# Swapping side chains in a nanobody against a GGDEF domain-containing protein

The target is a GGDEF domain-containing protein from Cyanophyceae.

Target sequence: MPNRTWFNQQLSLAIDQAEKNQGQLAVLFLDLDRFKTINDTLGHAIGDQVLQQATQRLQQIMNNQDLIARWGGDEFTLILTNLTTLTEVERLAQRLEAALKPPFLINYQELYVTSSIGIALYPRMAVI

Starting nanobody, numbered sequentially along the chain: QVQLVESGGGLVQAGGSLRLACIASGRTSSVFTMAWFRQAPGKEREFVAAILLFIGRTYYGESVKGRFTISRDNAKNTVYLQMNRLKPEDTAVYFCAAFRGFVGENPSPSDFDFWGQGTQVTVSS

Predicted starting complex, target first:
């Protein structure tokens, strides 16, 4: 999984392309709620399996042109390009959250993990 | 080009409060992070606080957690630093910084693209 440095490099390239093409992009910050509690209670081996399964679910929703990186222990960042409306960004964010709602099955145990998504738009102008 | 102008510095007694403001202007459409750093004479710049403007996440240096609060007013392109329970050790020039990307905890000065000229904060005992 690509890291923070790779992500910011790709973001810089994407902003440059959007500026040249008068296009738009979105950045999503997705974090797993209470992930530290999972690690503290069930151990890091279980936490790592949650992250692996979460990654797989998110990638199945994303388009091939979209970029994903591991931002931190419980955080993912996405770059979405070739957007036509803010509504499309919001719908994708909802689909990503929904993909994480089913329990994670690990060692015959069902783990429920919720997520939170923040959205940043380029350009920062109001999007209708 | 992004220009940053700090204000709100001054002299205050220990235990007092100050509120700094940083106004961004110019090509701000791709600025996603703003931050405060500080530099005492003879020392390196120290991370104070950062905010991811649209996301709303905040990060704080260990020496200021619980005493300082960073906030934003996106309509005015302004970031604030509320400094409470000030100590003589908080005496420094406070710099506003901006980055066209995102940071995590304890970012380095080298992560930031644009800097203000700084505002002096002096905390007397």
């Amino acid at each position: 999984m690509p890291n923070r440095t790779w992500f910011n490099q790709q973001l810089s390239l994407a902003i440059d392309q959007a500026e040249k093409n008068q296009g738009q992009l979105a950045v999503l910050f997705l974090d797993l709620d209470r992930f530290k509690t999972i690690n503290d209670t069930l151990g890091h081996a279980i936490g790592d399996q949650v992250l692996q399964q979460a990654t797989q679910r998110l990638q199945q929703i994303m388009n091939n042109q979209d970029l994903i990186a591991r931002w931190g222990g419980d955080e993912f960042t996405l770059i979405l390009t070739n957007l036509t409306t803010l509504t499309e960004v919001e719908r994708l964010a909802q689909r990503l959250e929904a993909a994480l709602k089913p329990p994670f099955l690990i060692n015959y145990q069902e783990l429920y993990v919720t997520s939170s998504i923040g959205i940043a738009l380029y350009p920062r102008m109001a999007v209708i | 080009q992004v220009q940053l102008v700090e204000s709100g510095g001054g002299l205050v007694q220990a235990g007092g409060s100050l509120r700094l403001a940083c106004i961004a202007s110019g090509r701000t459409s791709s600025v996603f992070t703003m931050a405060w750093f500080r530099q005492a004479p003879g020392k390196e710049r120290e991370f104070v606080a950062a905010i991811l403007l649209f996301i709303g996440r905040t990060y704080y240096g260990e020496s200021v957690k619980g005493r300082f609060t960073i906030s934003r007013d996106n309509a005015k392109n302004t970031v604030y630093l509320q400094m409470n329970r000030l100590k003589p050790e908080d005496t420094a020039v406070y710099f506003c910084a901006a980055f066209r990307g995102f940071v995590g905890e304890n970012p380095s000065p080298s992560d930031f693209d644009f800097w203000g000229q700084g505002t002096q904060v002096t905390v007397s005992s």

All structures and binding outcomes here come from computation, and none from experiment.

## 1. p.Val31Thr/p.Phe102Trp

The mutant p.Val31Thr/p.Phe102Trp ranks far lower than the starting design, which remains the template. Originally, Val31 in CDR1 makes a backbone hydrogen bond to the target's Arg124. Phe102 in CDR3 rests against the target's Leu11, Val27, Phe29 and Trp71, and its backbone hydrogen-bonds to Asn8. The mutant cannot be placed reliably on the target. Tryptophan may be too bulky here, but threonine could share the blame.

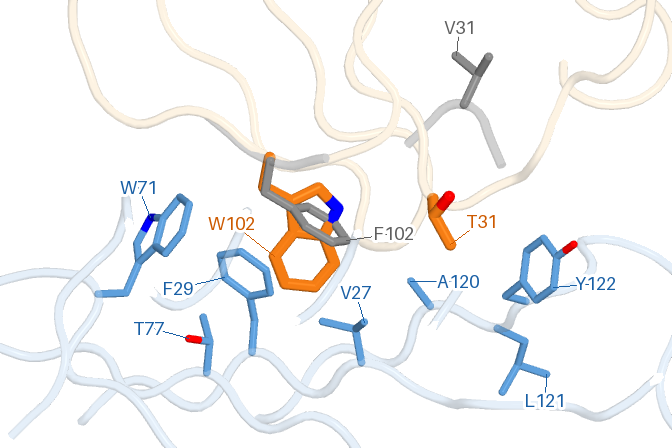
The p.Val31Thr/p.Phe102Trp mutant is laid onto the earlier pose near the target's Val27, Phe29, Trp71 and Tyr122, with old side chains gray, new ones orange and target residues blue. Throughout, dashed lines are the polar contacts of just the one model drawn; the description keeps to bonds found in a majority of the models.

## 2. p.Ser30Arg

With p.Ser30Arg in CDR1, the design ranks higher and becomes the template. Serine lies against the target's Ile15 and Tyr122. Arginine keeps the Ile15 contact and forms salt bridges with Asp16 and Glu19 on the same helix. Its long, positively charged side chain seems to suit this mix of hydrophobic and acidic surface.

The gain comes despite losses elsewhere: the binder's Arg27, Phe32 and Asn77 let go of the target's Glu19, Ala120 and Arg124, respectively.

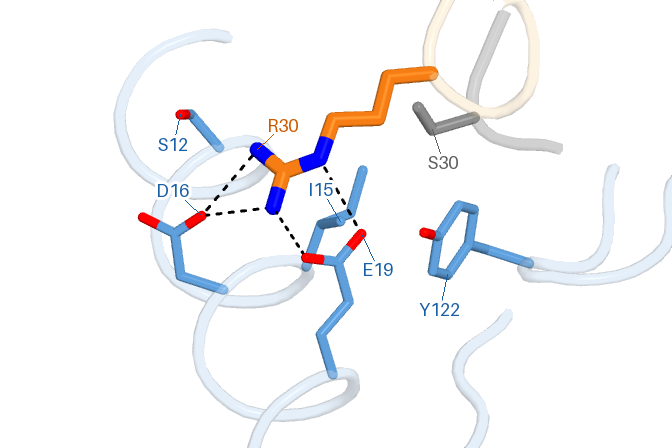
The p.Ser30Arg swap is shown with the target's Ile15, Asp16 and Glu19.

## 3. p.Ser29Tyr/p.Phe54Leu

Pairing the swaps p.Ser29Tyr/p.Phe54Leu gives a mutant that ranks far lower. Binder position 29 stays peripheral, grazing the target's Glu19 instead of Tyr122. In CDR2, Phe54 only skims the target's Ala126 and Val127, whereas leucine settles against Ala120 and Met125. The binder's neighboring Ile55 loses the target's Ile119. These shifts do not clearly explain so large a drop.

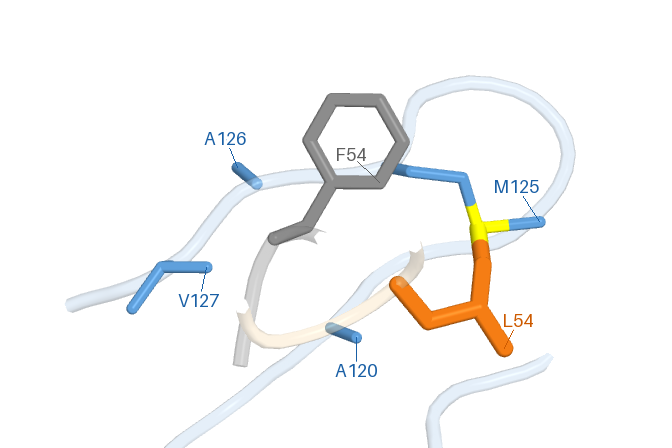
The p.Phe54Leu swap appears beside the target's Ala120, Met125, Ala126 and Val127.

## 4. p.Arg30Thr

The p.Arg30Thr mutant ranks far below the template. Threonine is short and neutral, so the salt bridges to the target's Asp16 and Glu19 vanish, leaving faint contact with Ile15, Glu19 and Tyr122. The binder's Ile55 also loses the target's Ala120, while Phe102 gains Phe7. The missing charge and reach are the likeliest causes.

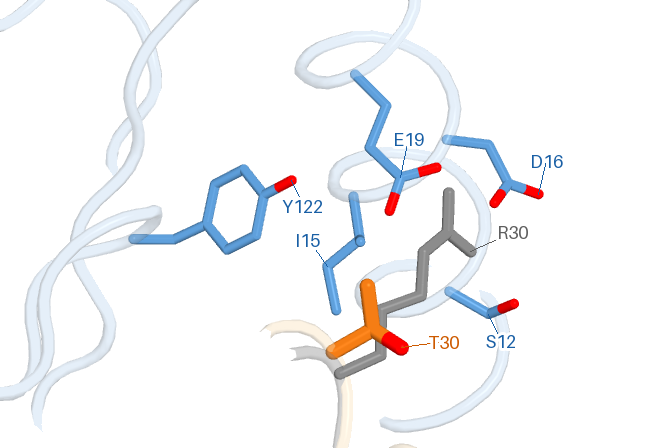
The p.Arg30Thr swap is drawn with the target's Ile15, Asp16, Glu19 and Tyr122.

## 5. p.Ile55Phe

The swap p.Ile55Phe in CDR2 ranks higher and is carried forward alongside Arg30. Isoleucine covers the target's Phe29, Gly118, Ile119 and Ala120, all in strands. Phenylalanine keeps these and extends to Val27. Glycine and alanine leave room above a sheet, and a broad ring probably fills it better. The binder's Phe32 also gains the target's Tyr122, and Phe102 gains Phe7.

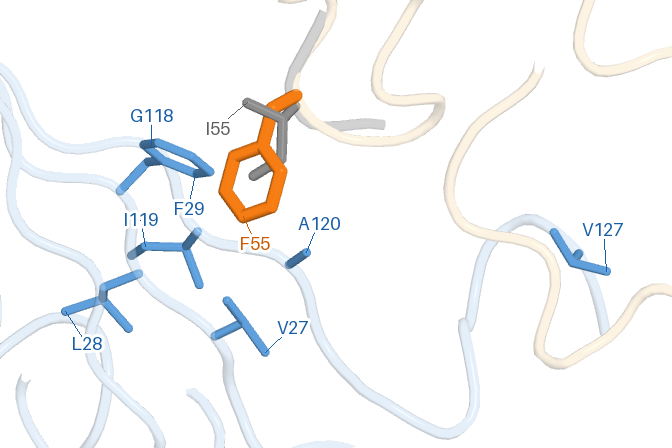
The p.Ile55Phe swap is shown with the target's Val27, Phe29, Gly118, Ile119 and Ala120.

## 6. p.Arg30Ile

Introducing p.Arg30Ile ranks the design lower. Arginine lies along the target's Ile15 and Tyr122 while pairing with Asp16 and Glu19. Isoleucine merely brushes Ile15, Glu19 and Tyr122, suggesting that hydrophobicity cannot replace arginine's length and charge.

Other contacts shuffle. The binder's Phe54 moves from the target's Arg124 to Ala120 and Met125, Phe102 gains Thr77, and Phe32 loses Tyr122.

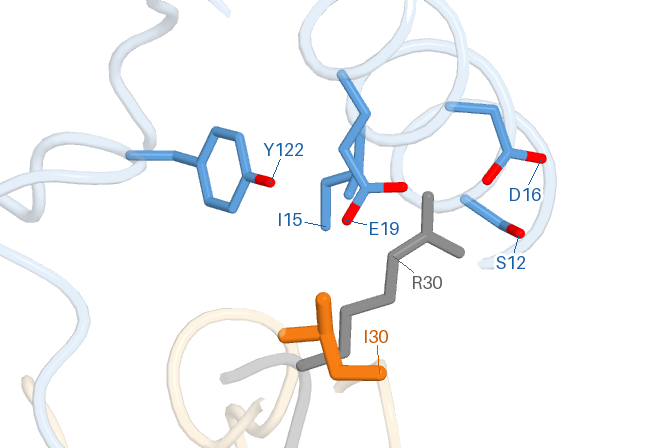
The p.Arg30Ile swap appears with the target's Ile15, Asp16, Glu19 and Tyr122.

## 7. p.Phe32Tyr

The CDR1 mutant p.Phe32Tyr ranks far lower. Phenylalanine sits against the target's Leu11, Ile15 and Tyr122. Tyrosine keeps Leu11 and Ile15 but trades Tyr122 for Met125, and the binder's Phe54 shifts from the target's Arg124 to Met125.

Tyrosine adds only a hydroxyl, but burying one without a hydrogen-bond partner is costly. That may be the trouble in this hydrophobic patch.

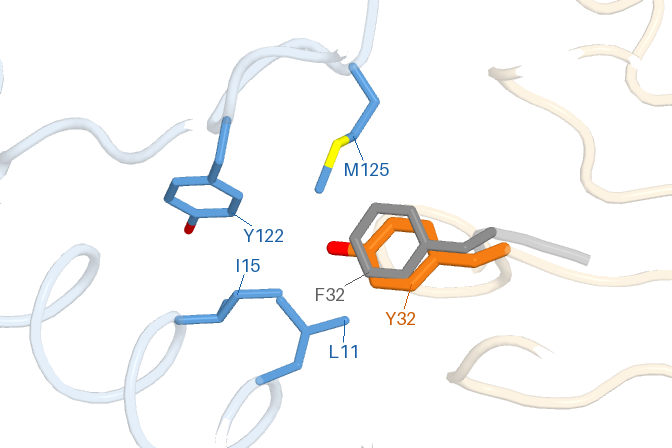
The p.Phe32Tyr swap is drawn among the target's Leu11, Ile15, Tyr122 and Met125.

## 8. p.Phe32Trp/p.Phe102Met

The mutant p.Phe32Trp/p.Phe102Met ranks higher, and both swaps join the template. Trp32 keeps phenylalanine's contacts with the target's Leu11, Ile15 and Tyr122 and adds Val27 and Ala120. Met102 retains the target's Phe7, Phe29 and Trp71 and the backbone hydrogen bond to Asn8, but gives up Leu11 and Val27. The binder's Arg30 gains a hydrogen bond to the backbone of the target's Ser12.

The swaps look complementary, with flexible methionine perhaps yielding space that the larger ring fills. Neither is tested alone, so the credit belongs to the pair.

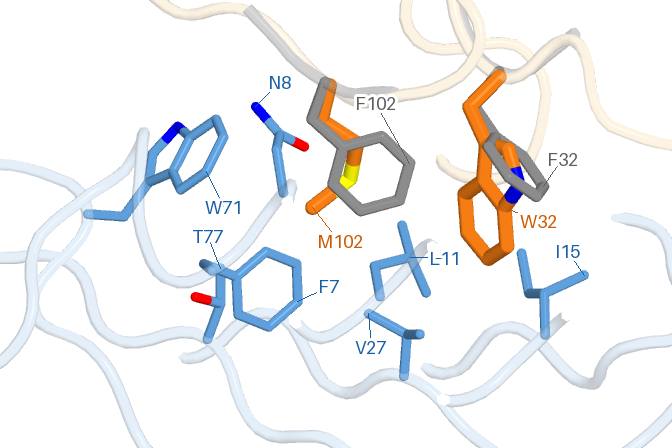
The p.Phe32Trp/p.Phe102Met swaps are shown with the target's Phe7, Leu11, Ile15, Val27 and Trp71.

## 9. p.Ser29Asn/p.Phe55Ser

With p.Ser29Asn/p.Phe55Ser, the design ranks far lower. Asn29 turns serine's glancing contacts with the target's Glu19 and Tyr122 into hydrogen bonds. Ser55, however, keeps only the target's Phe29, abandoning Val27, Gly118, Ile119 and Ala120. The binder's Arg30 also loses its hydrogen bonds to the target's Ser12, and Arg57 loses Phe29. Uncovering the hydrophobic sheet plausibly outweighs the new polar contacts, though the swaps are not separated.

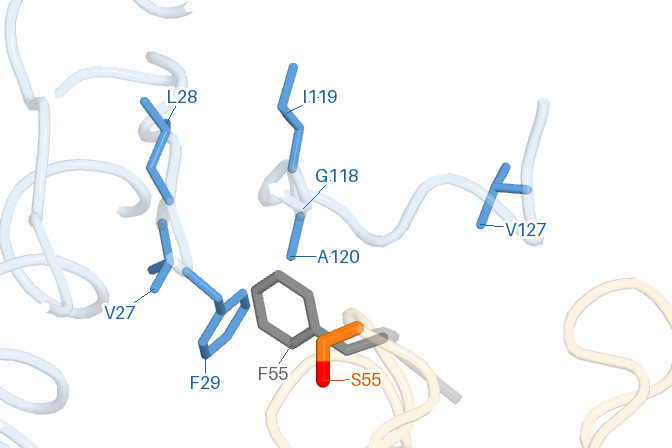
The p.Phe55Ser swap appears with the target's Val27, Phe29, Gly118, Ile119 and Ala120.

## 10. p.Val103Ser

The CDR3 swap p.Val103Ser ranks about level with the template and is not kept. Valine and serine each make only slight contact with the target's Trp71. This position probably lies at the rim, where a change in polarity matters little.

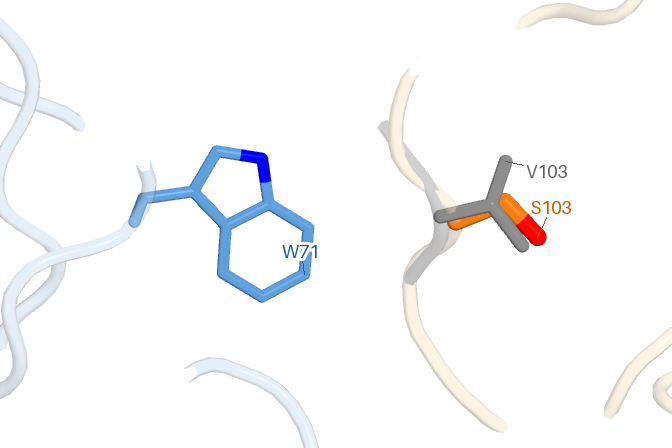
The p.Val103Ser swap is drawn beside the target's Trp71.

## 11. p.Arg30Met

The p.Arg30Met mutant ranks lower. Methionine is long and flexible but uncharged, and it finds no lasting hold on the target. Arginine's contacts with the target's Ser12, Ile15, Asp16 and Glu19 all go, although the binder's Arg27 regains its salt bridge to Glu19. Length without charge appears insufficient.

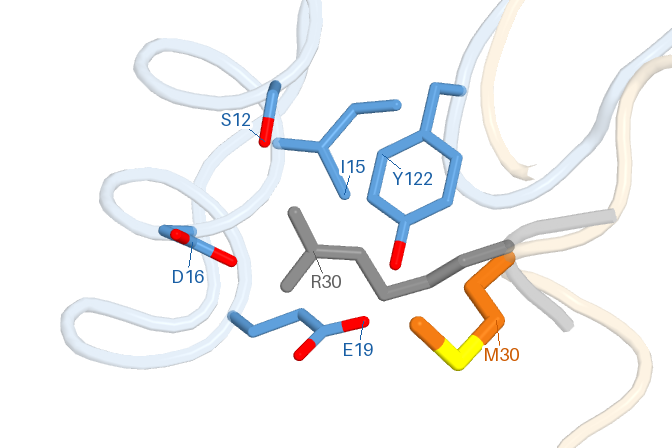
The p.Arg30Met swap is shown with the target's Ser12, Ile15, Asp16 and Glu19.

## 12. p.Arg30Gly

Removing the side chain with p.Arg30Gly ranks the design lower. Glycine only grazes the target's Ile15 and Tyr122, and the bonds to Ser12, Asp16 and Glu19 disappear. The binder's Arg27 and Arg100 both pair with the target's Glu19, and Phe54 gains Met125. These substitutes apparently cannot match an arginine that also reaches the target's Asp16 and Ser12.

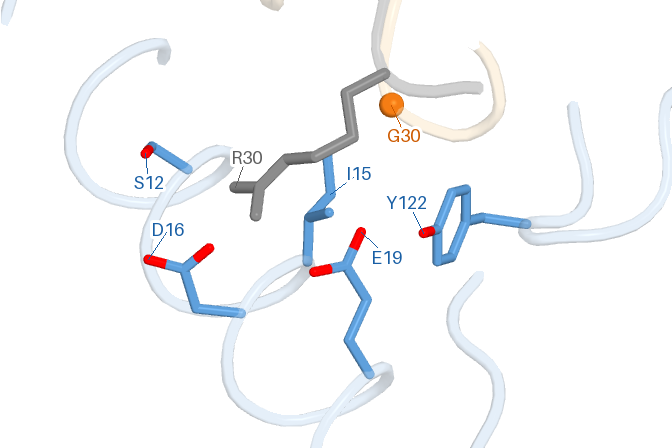
The p.Arg30Gly swap appears with the target's Ser12, Ile15, Asp16, Glu19 and Tyr122.

## 13. p.Phe55Glu

The swap p.Phe55Glu ranks far below the template. Glutamate still meets the target's Phe29 and Gly118 but loses Val27, Ile119 and Ala120, and the binder's Arg30 stops hydrogen-bonding to the target's Ser12. A carboxylate pays heavily for leaving water, and this nonpolar surface probably offers little in return.

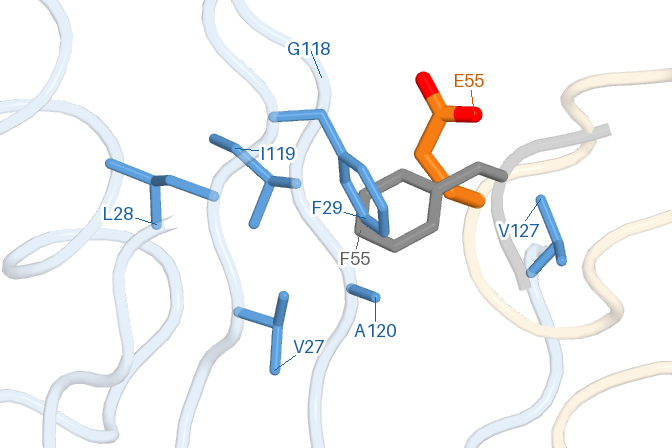
The p.Phe55Glu swap is drawn with the target's Val27, Phe29, Gly118, Ile119 and Ala120.

## 14. p.Ser29Arg/p.Arg57Ser

Together, p.Ser29Arg/p.Arg57Ser rank lower. Binder position 29 remains marginal, skimming the target's Tyr122 and Pro123 instead of Glu19 and Tyr122. In CDR2, Arg57 leans on the target's Phe29 and forms salt bridges with Asp31 and Glu75, whereas serine makes no persistent contact. The binder's Leu52 also loses the target's Phe29. Losing Arg57 is the likelier cause, though this mutant cannot isolate it.

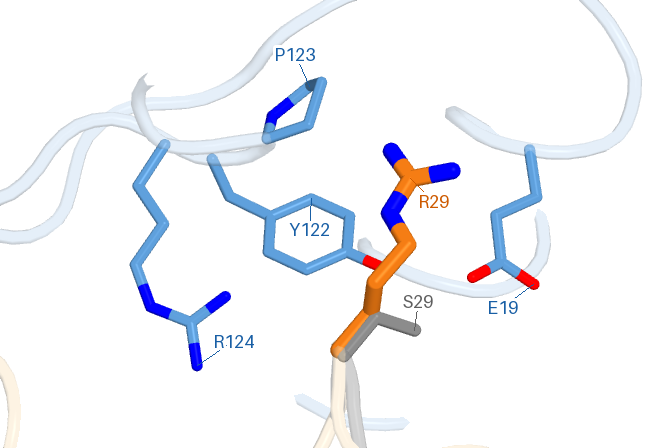
The p.Ser29Arg swap is shown near the target's Glu19, Tyr122, Pro123 and Arg124.

## 15. p.Met102Asp

The p.Met102Asp mutant ranks far lower. Methionine nestles among the target's Phe7, Phe29 and Trp71, with its backbone bonded to Asn8. With aspartate, no dependable binding arrangement emerges, so new contacts cannot be read. A short, charged side chain is probably a poor match for these aromatic rings.

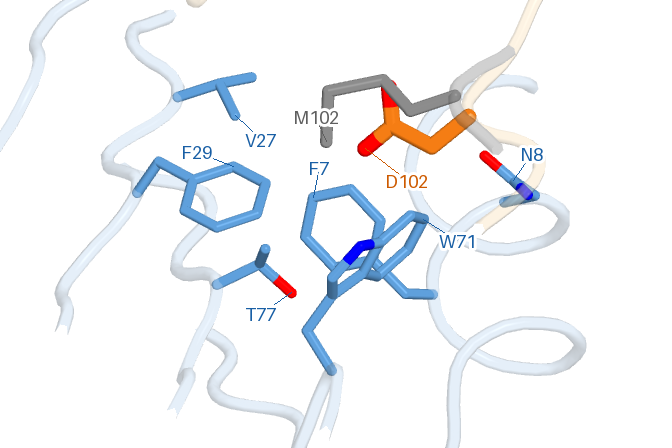
The p.Met102Asp mutant is laid onto the earlier pose near the target's Phe7, Asn8, Phe29 and Trp71.

## What the predictions favor

The best design is mutant 8, carrying p.Ser30Arg/p.Phe32Trp/p.Ile55Phe/p.Phe102Met. It ranks far higher than the start, and its interface is predicted with confidence.

Final nanobody: QVQLVESGGGLVQAGGSLRLACIASGRTSRVWTMAWFRQAPGKEREFVAAILLFFGRTYYGESVKGRFTISRDNAKNTVYLQMNRLKPEDTAVYFCAAFRGMVGENPSPSDFDFWGQGTQVTVSS

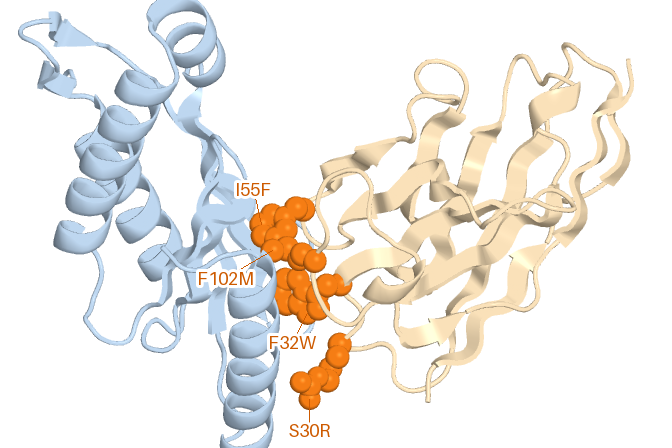
The whole final complex shows the target in pale blue, the binder in pale orange and side chains that differ from the start as orange spheres.

The predictions favor a hydrophobic center flanked by positive charges. In the center, binder position 55 does best with phenylalanine over the target's Val27, Phe29 and Gly118 to Ala120. Trp32 and Met102 work as a pair, the first spanning the target's Leu11, Ile15, Val27, Ala120 and Tyr122, the second meeting Phe7, Phe29 and Trp71. The binder's Leu52 and Phe99, never varied, add contacts with the target's Phe29 and Asn8, respectively.

On the flanks, binder position 30 favors arginine facing the target's Asp16 and Glu19, ahead of every neutral residue tried. Arg57 appears to play a similar role at the target's Asp31 and Glu75. Binder position 103 tolerates serine, while position 29 shows no benefit in the combinations tested.

The predictions argue against removing either arginine, and against polar or acidic groups in the center, such as Tyr32, Glu55, Asp102 and probably Ser55. Tryptophan at binder position 102 is also suspect, though it is never tested alone.